Swapping side chains on a minibinder for an archaeal Mut7-C protein

The target is a Mut7-C RNAse domain-containing protein from Archaea.

Target sequence: MTEPRFLADEMLGSLARWLRIMGYDAEYARDMRDDDILRQAVDEERMLLTRDRELASRAGDRGILLQGDDAIGHLEAVVRRFDLTFDEERTRCALCNRQLVPMSVEEAAPRVPPRVLERHREFLTCPSCGRVYWKGTHWTGICGHVGEAVRRARTNSGPR

Starting binder sequence: MTRKEKLYDLLIKAFKEGPYENYFFVFELYKVLEANKKKGKFTEEELIEIAEEFGIDVDEYFNQ

The predicted pose of the binder on its target:
């Protein structure tokens, strides 16, 4: 069984970025006609995430209708639906959807704030856009926030 | 307002409005800070570490 891949429609860009942080392949459909979105979902074997009931219905088994306005709530719903896990070693570039790869200290040095070099020796980069990442306190906070959403998705029993 | 609450406000403003180029990464960071401000999940030390790594001057902010 292959892990799910996603296509998020125009209103779900934040969700796409959270899914990428979790390590999932999530494309973002911006400025596309509905027919083109549906075709991409089929051609690329992606689950279509949308808040549009008609688009979700047209996508059939690929269509996932998401409720509400809250990106973390949407993430919880997707995590619950697909039983997603968070492995921070699999994080993808939030902008480019590419897997991050290791970068040497020598390559990172001119591209990060000086205080980062005092504290970190392990760097990651996006092979597409070249952005540099490091696992500082800000990253720990982001991972904790995502982890809490995953835990809530797993423990949400709903009222009886 | 507590010193920790002021640190949250400083960082949220800095990442939301400042010249930090990683839009998606910085966007997620300030959203996490907003969501956790009232819960106080970050310690004061952690907030200061974040500020220091991005070159945000905490002392100058509080001395104005």
């Amino acid at each position: 069984m292959t892990e799910p891949r996603f296509l998020a429609d125009e209103m779900l860009g934040s969700l796409a970025r959270w899914l990428r942080i979790m390590g999932y392949d999530a494309e973002y459909a911006r400025d596309m006609r509905d027919d083109d979105i549906l075709r991409q979902a089929v051609d690329e074997e992606r689950m279509l995430l949308t808040r549009d009931r008609e688009l979700a219905s047209r996508a059939g088994d690929r269509g996932i209708l998401l409720q509400g306005d809250d990106a973390i709530g949407h993430l919880e719903a997707v995590v619950r639906r697909f039983d997603l896990t968070f492995d921070e070693e699999r994080t993808r570039c939030a902008l480019c959807n590419r897997q991050l790869v290791p970068m040497s200290v020598e390559e990172a040095a001119p591209r990060v704030p000086p205080r980062v070099l005092e504290r970190h020796r392990e760097f990651l980069t996006c092979p597409s856009c070249g952005r540099v990442y490091w696992k500082g306190t800000h990253w720990t906070g982001i991972c904790g926030h995502v982890g809490e959403a995953v835990r809530r998705a797993r423990t949400n029993s709903g009222p009886r | 307002m507590t010193r920790k609450e002021k640190l949250y406000d400083l960082l949220i403003k800095a990442f939301k409005e400042g010249p930090y180029e990683n839009y998606f990464f910085v966007f997620e960071l300030y959203k996490v800070l907003e969501a956790n401000k009232k819960k106080g999940k970050f310690t004061e030390e952690e907030l200061i570490e974040i500020a220091e790594e991005f070159g945000i001057d905490v002392d100058e902010y509080f001395n104005q």

All structures and binding effects here are computed estimates that would take experiments to confirm.

The first trial, F25E+F54Q, appears in this model to leave the binder worse at binding. In the starting design, loop residue Phe25 rests against the target's Tyr133, Trp139 and Ile142, while Phe54 on helix 3 meets the target's Trp134 and His138. With both rings replaced by polar side chains, the binder has no reliable placement. Lost hydrophobic packing is a likely cause, though neither swap is tested alone. The starting design remains the incumbent, the best so far and the base for the next trial.

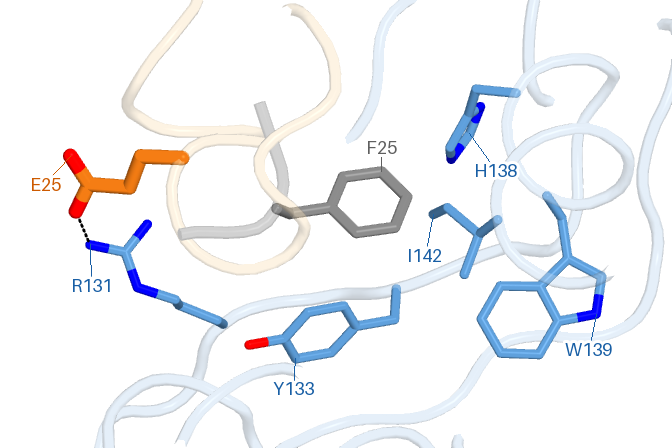
F25E, with the old side chain in gray, the new one in orange, and target residues including Tyr133, Trp139 and Ile142 in blue. Dashes in these pictures mark polar contacts in a single prediction; the text counts only contacts that most of the models share.

With F27W+F42M, predicted affinity stays about where it was. On binder helix 2, Phe27 touches the target's Arg17, and the larger tryptophan also reaches Ser14 and Trp18. Meanwhile, methionine gives up loop residue Phe42's contact with target Gly141, and binder Glu53 loses its hydrogen bond to target Trp134. Gains and losses may cancel, and neither swap is kept.

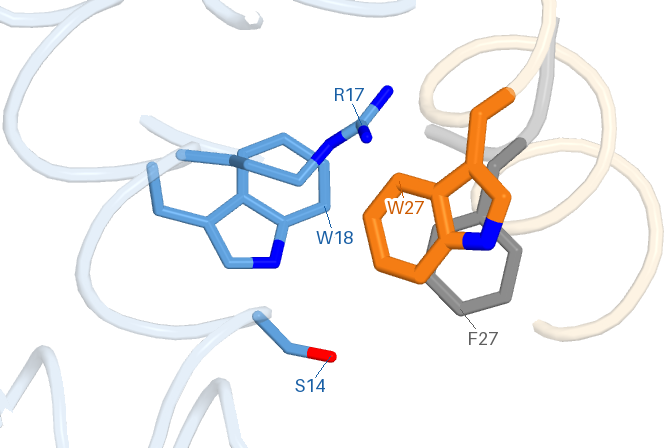
F27W beside the target's Ser14, Arg17 and Trp18.

The A35S+E53W change sharply decreases computed affinity. Binder Ala35 only grazes target His145, but Glu53 on helix 3 lies against the target's Arg119 and hydrogen-bonds to His120 and Trp134. Tryptophan cannot accept hydrogen bonds as a carboxylate does, which makes E53W the likelier culprit. The variant finds no dependable position on the target and is dropped.

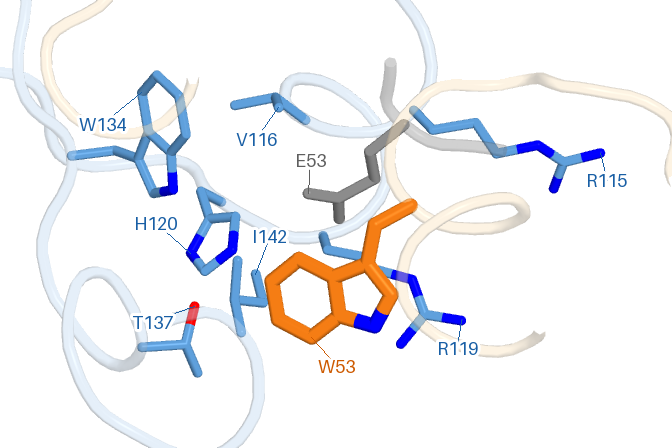
E53W near the target's Arg119, His120 and Trp134.

N22V+Y23V gives a variant expected to bind less readily than the incumbent, so it is set aside. In the binder's loop, Asn22 only brushes target Arg131 and Tyr23 has no consistent partner, yet with two valines the binding mode becomes uncertain. The old contacts do not explain this. Valine branches close to the backbone, so it may restrict the loop's shape.

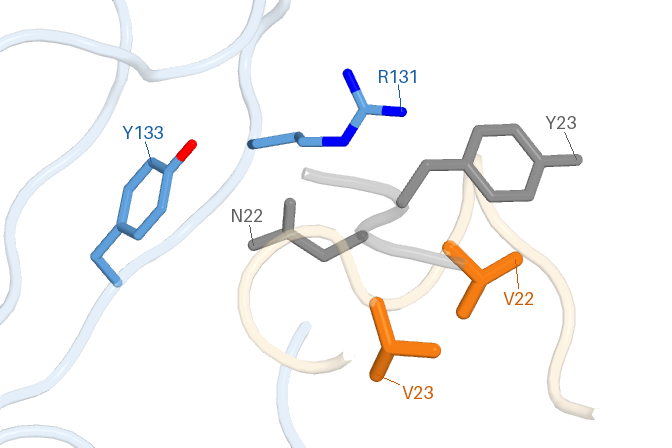
An overlay of N22V+Y23V by the target's Arg131 and Tyr133.

The K39N variant shows essentially unchanged binding in the model. Lys39 on binder helix 2 sits near another positive charge, the target's Arg152. Asparagine removes that pairing and makes no lasting contact of its own. The repulsion was probably minor, and the incumbent stays.

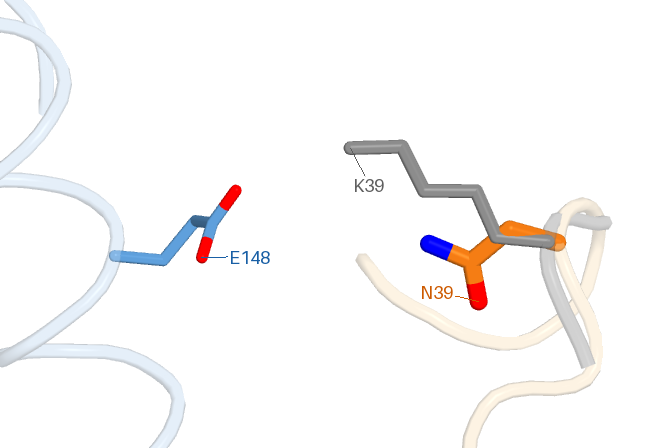
K39N with the target's Glu148.

Applied to this binder, L29I+N36Q is predicted to be neutral. Both sites are on helix 2. Isoleucine keeps Leu29's contact with target His138 and adds target Ile142, while the longer glutamine turns Asn36's glancing touch on target His145 into a hydrogen bond. Extra contacts need not bring a benefit, and these are not carried forward.

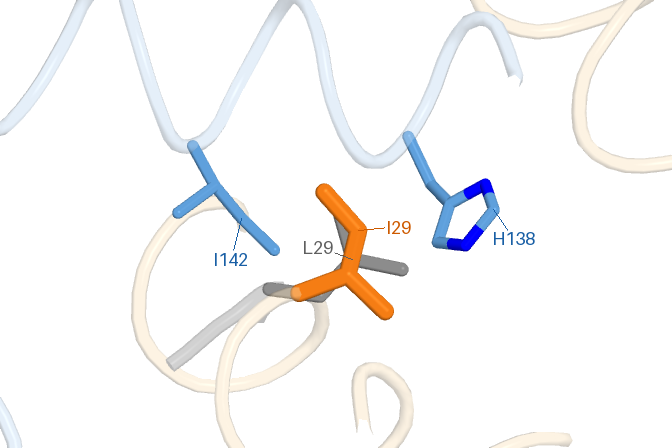
L29I beside the target's His138 and Ile142.

In this model, F24P appears to leave the binder better at binding. Phe24 in the binder's loop leans on target Ala94, whereas proline settles against Val132 and Tyr133 on a target strand. Proline's ring limits backbone motion, so it may hold the loop in a shape that suits that strand. The F24P variant becomes the incumbent.

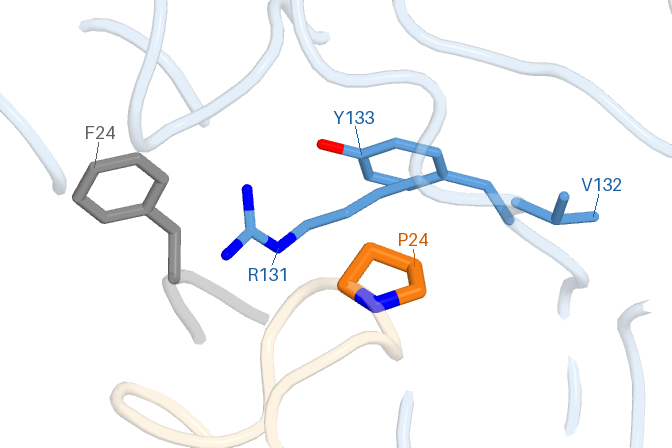
An overlay of F24P by the target's Arg131, Val132 and Tyr133.

With Y23H+I50V, modelled affinity falls. In the new incumbent, binder Tyr23 lies across the target's Val112, Pro113 and Trp134, but histidine keeps only Pro113. On helix 3, shortening Ile50 to valine retains target Thr137 and loses His138. Binder Glu53 also loses its salt bridge to target Arg119 and its hydrogen bond to Trp134. New packing elsewhere apparently fails to make up for the smaller side chains, and both swaps are dropped.

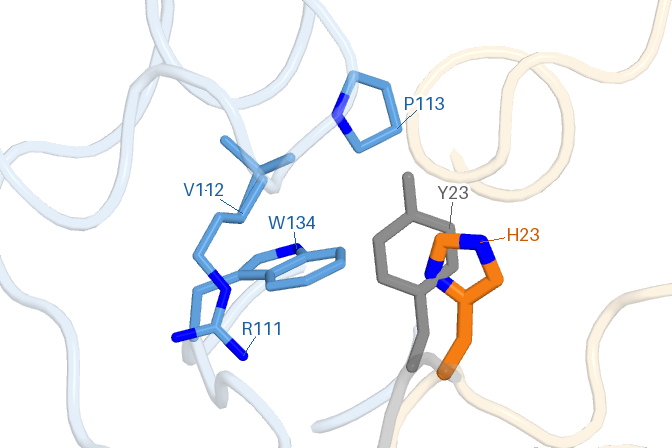
Y23H near the target's Val112, Pro113 and Trp134.

The E53L+F54H change greatly decreases predicted affinity. Leucine can form neither binder Glu53's salt bridge to target Arg119 nor its hydrogen bonds to His120 and Trp134. Next door, histidine offers a smaller, more polar ring where Phe54 met the target's Trp134 and His138. With both neighbors altered, no convincing complex emerges, and the incumbent stands.

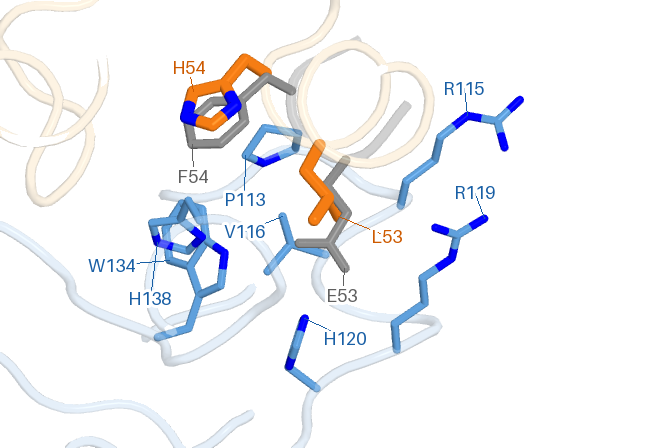
E53L+F54H among the target's Arg119, His120, Trp134 and His138.

V32Y+E52W yields a variant predicted to bind less readily than the incumbent. Val32 on helix 2 fits against the target's Ile142 and His145, while tyrosine keeps only His145. On helix 3, tryptophan trades Glu52's salt bridge to target Arg119 for packing along Arg115, Glu118 and Arg119 and a backbone hydrogen bond to Arg115. Binder Glu53 loses its bridge to Arg119 too, although binder Glu49 gains one. Bulk may be a poor substitute for the original fit and charge pairing. Neither swap is kept.

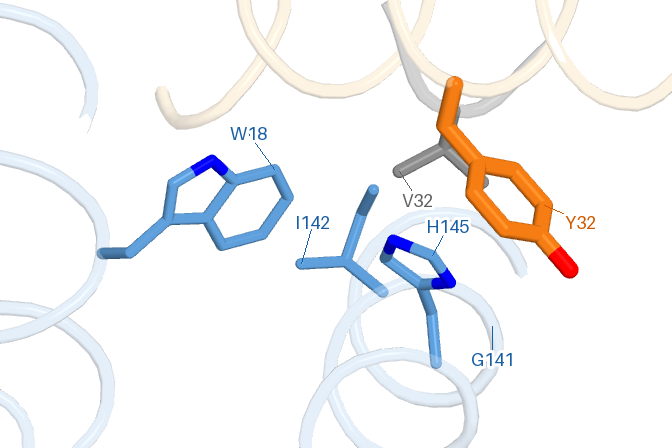
V32Y beside the target's Trp18, Ile142 and His145.

The N22E+F25L variant shows greatly improved binding in the model. Where binder Asn22 hardly reached target Arg131, Glu22 makes a backbone hydrogen bond to it. Leu25 keeps the phenylalanine's contacts with the target's Ile21, Tyr133, Trp139 and Ile142, shedding only Thr91. A smaller side chain that is still hydrophobic may let the loop seat better, but the credit cannot be divided between the swaps. Both join F24P in the incumbent.

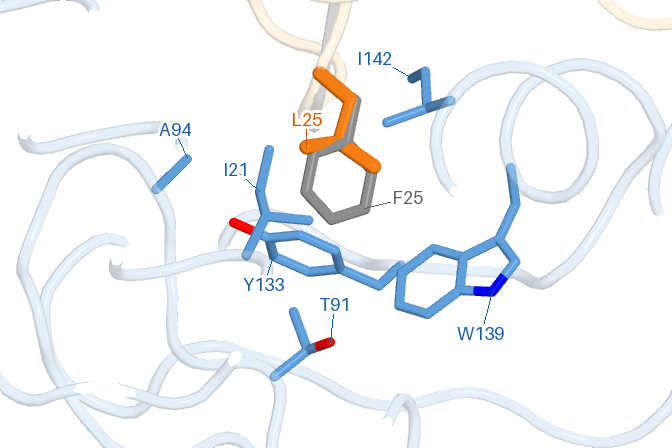
F25L among the target's Ile21, Tyr133, Trp139 and Ile142.

E21G+N36Q is predicted to be neutral for binding. Binder loop position 21 only skims target Arg131, as either glutamate or glycine. In this incumbent Asn36 already hydrogen-bonds to target His145, so glutamine merely repeats the interaction. The incumbent is unchanged.

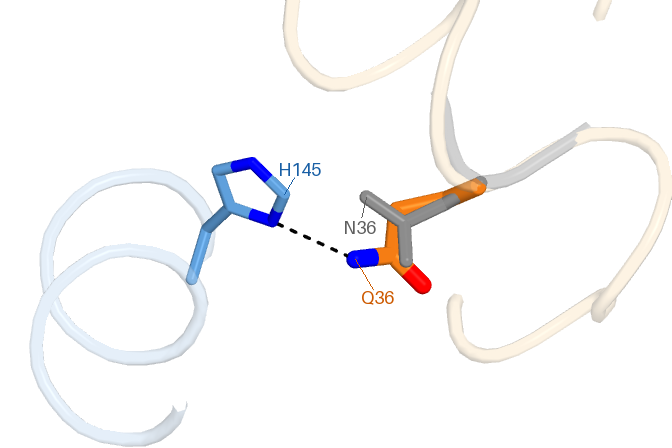
N36Q next to the target's His145.

In this model, E17S leaves the binder no better or worse at binding. Neither side chain at this helix 1 position makes lasting contact with the target, which probably explains why losing the charge matters so little. The swap is not adopted.

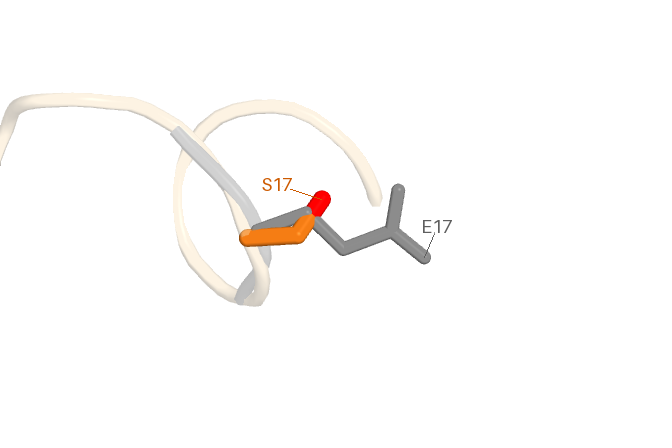
E17S on the binder, with no target residue close enough to draw.

With L29I alone, computed affinity holds roughly level. Binder Ile29 again touches both His138 and Ile142 of the target, and the binder's Leu25, Phe27 and Glu28 pick up additional packing. The site seems to accept either hydrophobic isomer, and leucine stays.

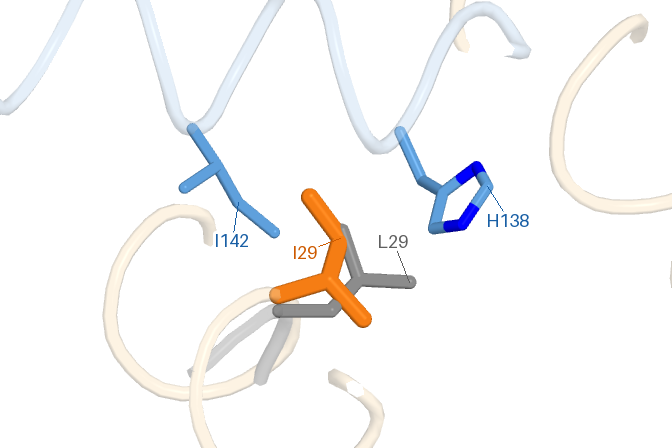
L29I with the target's His138 and Ile142.

The E53R change steeply decreases predicted affinity and is discarded. Binder Glu53's salt bridge to target Arg119 and its hydrogen bonds to His120 and Trp134 all disappear, and binder Tyr23 loses touch with Trp134. Arginine does find target partners, including a salt bridge to Glu118 and a hydrogen bond to the Arg115 backbone, but it brings positive charge close to Arg115 and Arg119. As a lone swap, this is the clearest evidence that the site favors an acid.

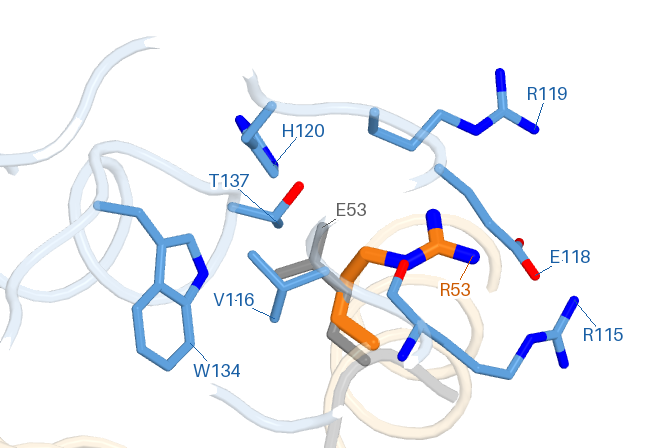
E53R among the target's Arg115, Glu118, Arg119 and His120.

E21W+E53D produces a variant expected to bind about as readily as the incumbent. Binder Trp21 finds no stable partner. Asp53, though shorter than glutamate, preserves the salt bridge to target Arg119 and the hydrogen bonds to His120 and Trp134. The carboxylate therefore seems to matter more than the length of its stalk. The incumbent is retained.

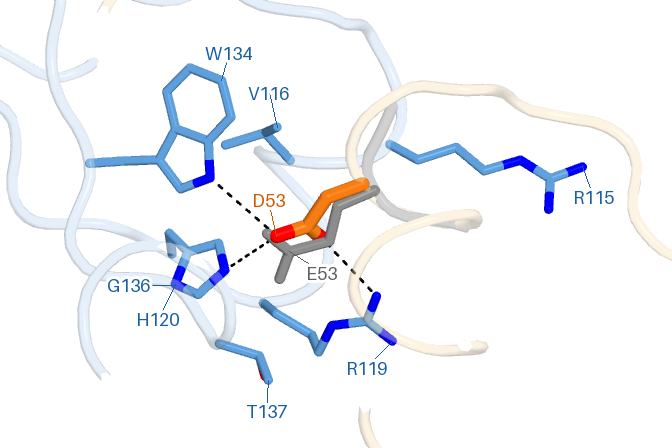
E53D near the target's Arg119, His120 and Trp134.

The K41D variant shows little change in modelled binding. Lys41, in a binder loop, is only marginally in touch with target Glu148 in the incumbent. Aspartate puts like charges together there, and binder Asn36 loses its hydrogen bond to target His145. This part of the interface appears forgiving, but the swap is not kept.

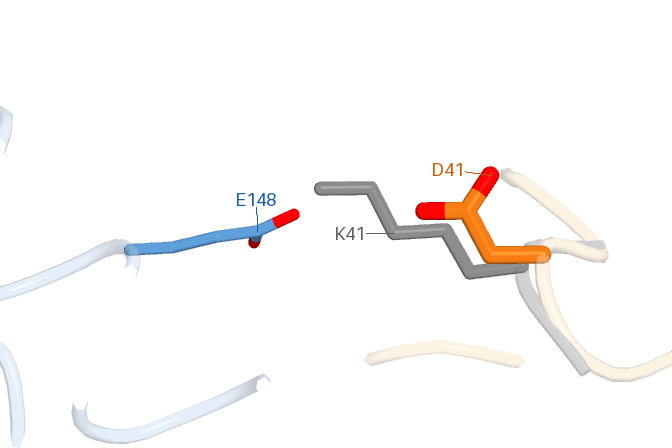
K41D beside the target's Glu148.

Applied to this binder, F42Y+E52V is predicted to be strongly detrimental. Binder Tyr42 rests on target Gly141 just as phenylalanine did. Valine, however, exchanges binder Glu52's salt bridge to target Arg119 for packing against Arg115, and binder Lys39 ends up near the like-charged target Arg152. The lost bridge is a plausible cause, though the tyrosine's added hydroxyl cannot be cleared. Both swaps are dropped.

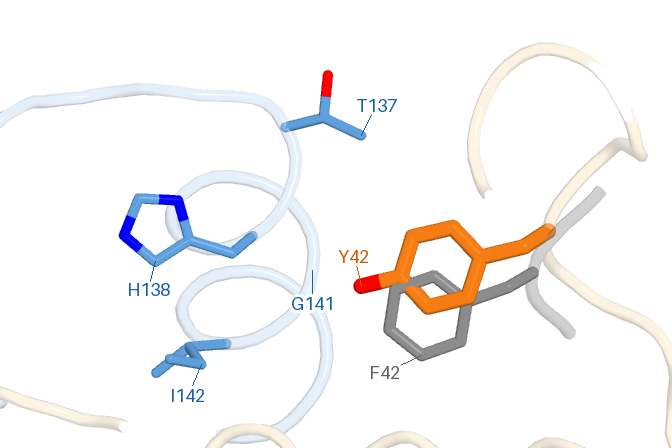
F42Y near the target's Thr137, His138, Gly141 and Ile142.

In this model, E21S+E28R appears to leave the binder far worse at binding. Glu28 on helix 2 forms a salt bridge with target Arg17 and lies against Trp18 and Ile21. Arginine would set positive charge against positive, and the variant cannot be placed with confidence. Binder position 21 has tolerated glycine and tryptophan, so suspicion falls on E28R. The incumbent stays.

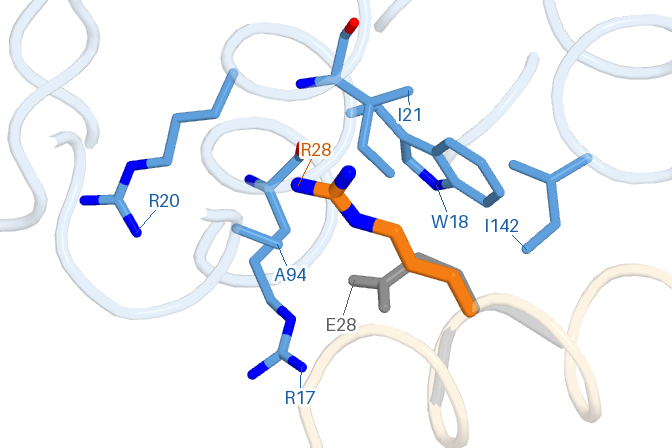
An overlay of E28R by the target's Arg17, Trp18 and Ile21.

The best design overall carries N22E+F24P+F25L, all in one loop. It has a confidently modelled interface and is predicted to bind far better than the starting design.

Final binder sequence: MTRKEKLYDLLIKAFKEGPYEEYPLVFELYKVLEANKKKGKFTEEELIEIAEEFGIDVDEYFNQ

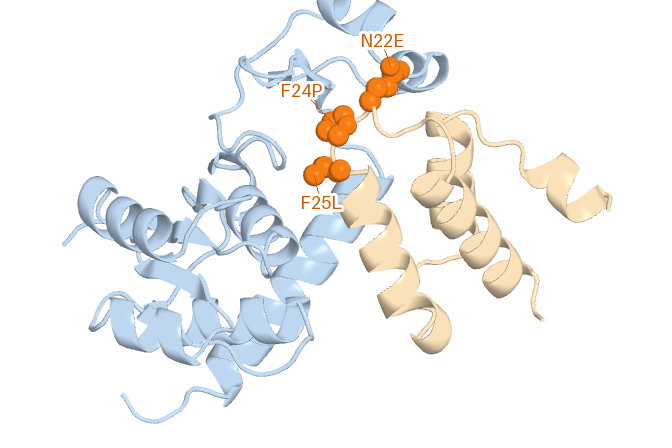
The whole final complex, with the target in pale blue, the binder in pale orange and the N22E+F24P+F25L side chains as orange spheres.

For this target, the predictions favor a binder loop that fits closely along the strand from Arg131 to Tyr133. That means proline at binder position 24, tyrosine at 23 reaching the target's Val112, Pro113 and Trp134, and a hydrophobic side chain at 25, with Leu25 alongside Glu22 the best combination tried. They also favor acids facing the target's arginines: binder Glu28 opposite Arg17, Glu52 opposite Arg119, and glutamate or aspartate at 53 to engage Arg119, His120 and Trp134 together. The binder's nonpolar Leu29, Val32, Ile50 and Phe54 cover the target surface around His138 and Ile142, with isoleucine serving equally well at 29.

The clearest thing to avoid is positive charge at binder position 53. Paired swaps also warn, less directly, against removing the acids at 28 and 52, making 25 or 54 polar, shrinking 23 or 50, and enlarging 32. The swaps tried at binder positions 17, 36, 39 and 41 make little predicted difference, and added contacts alone are no promise of a better design.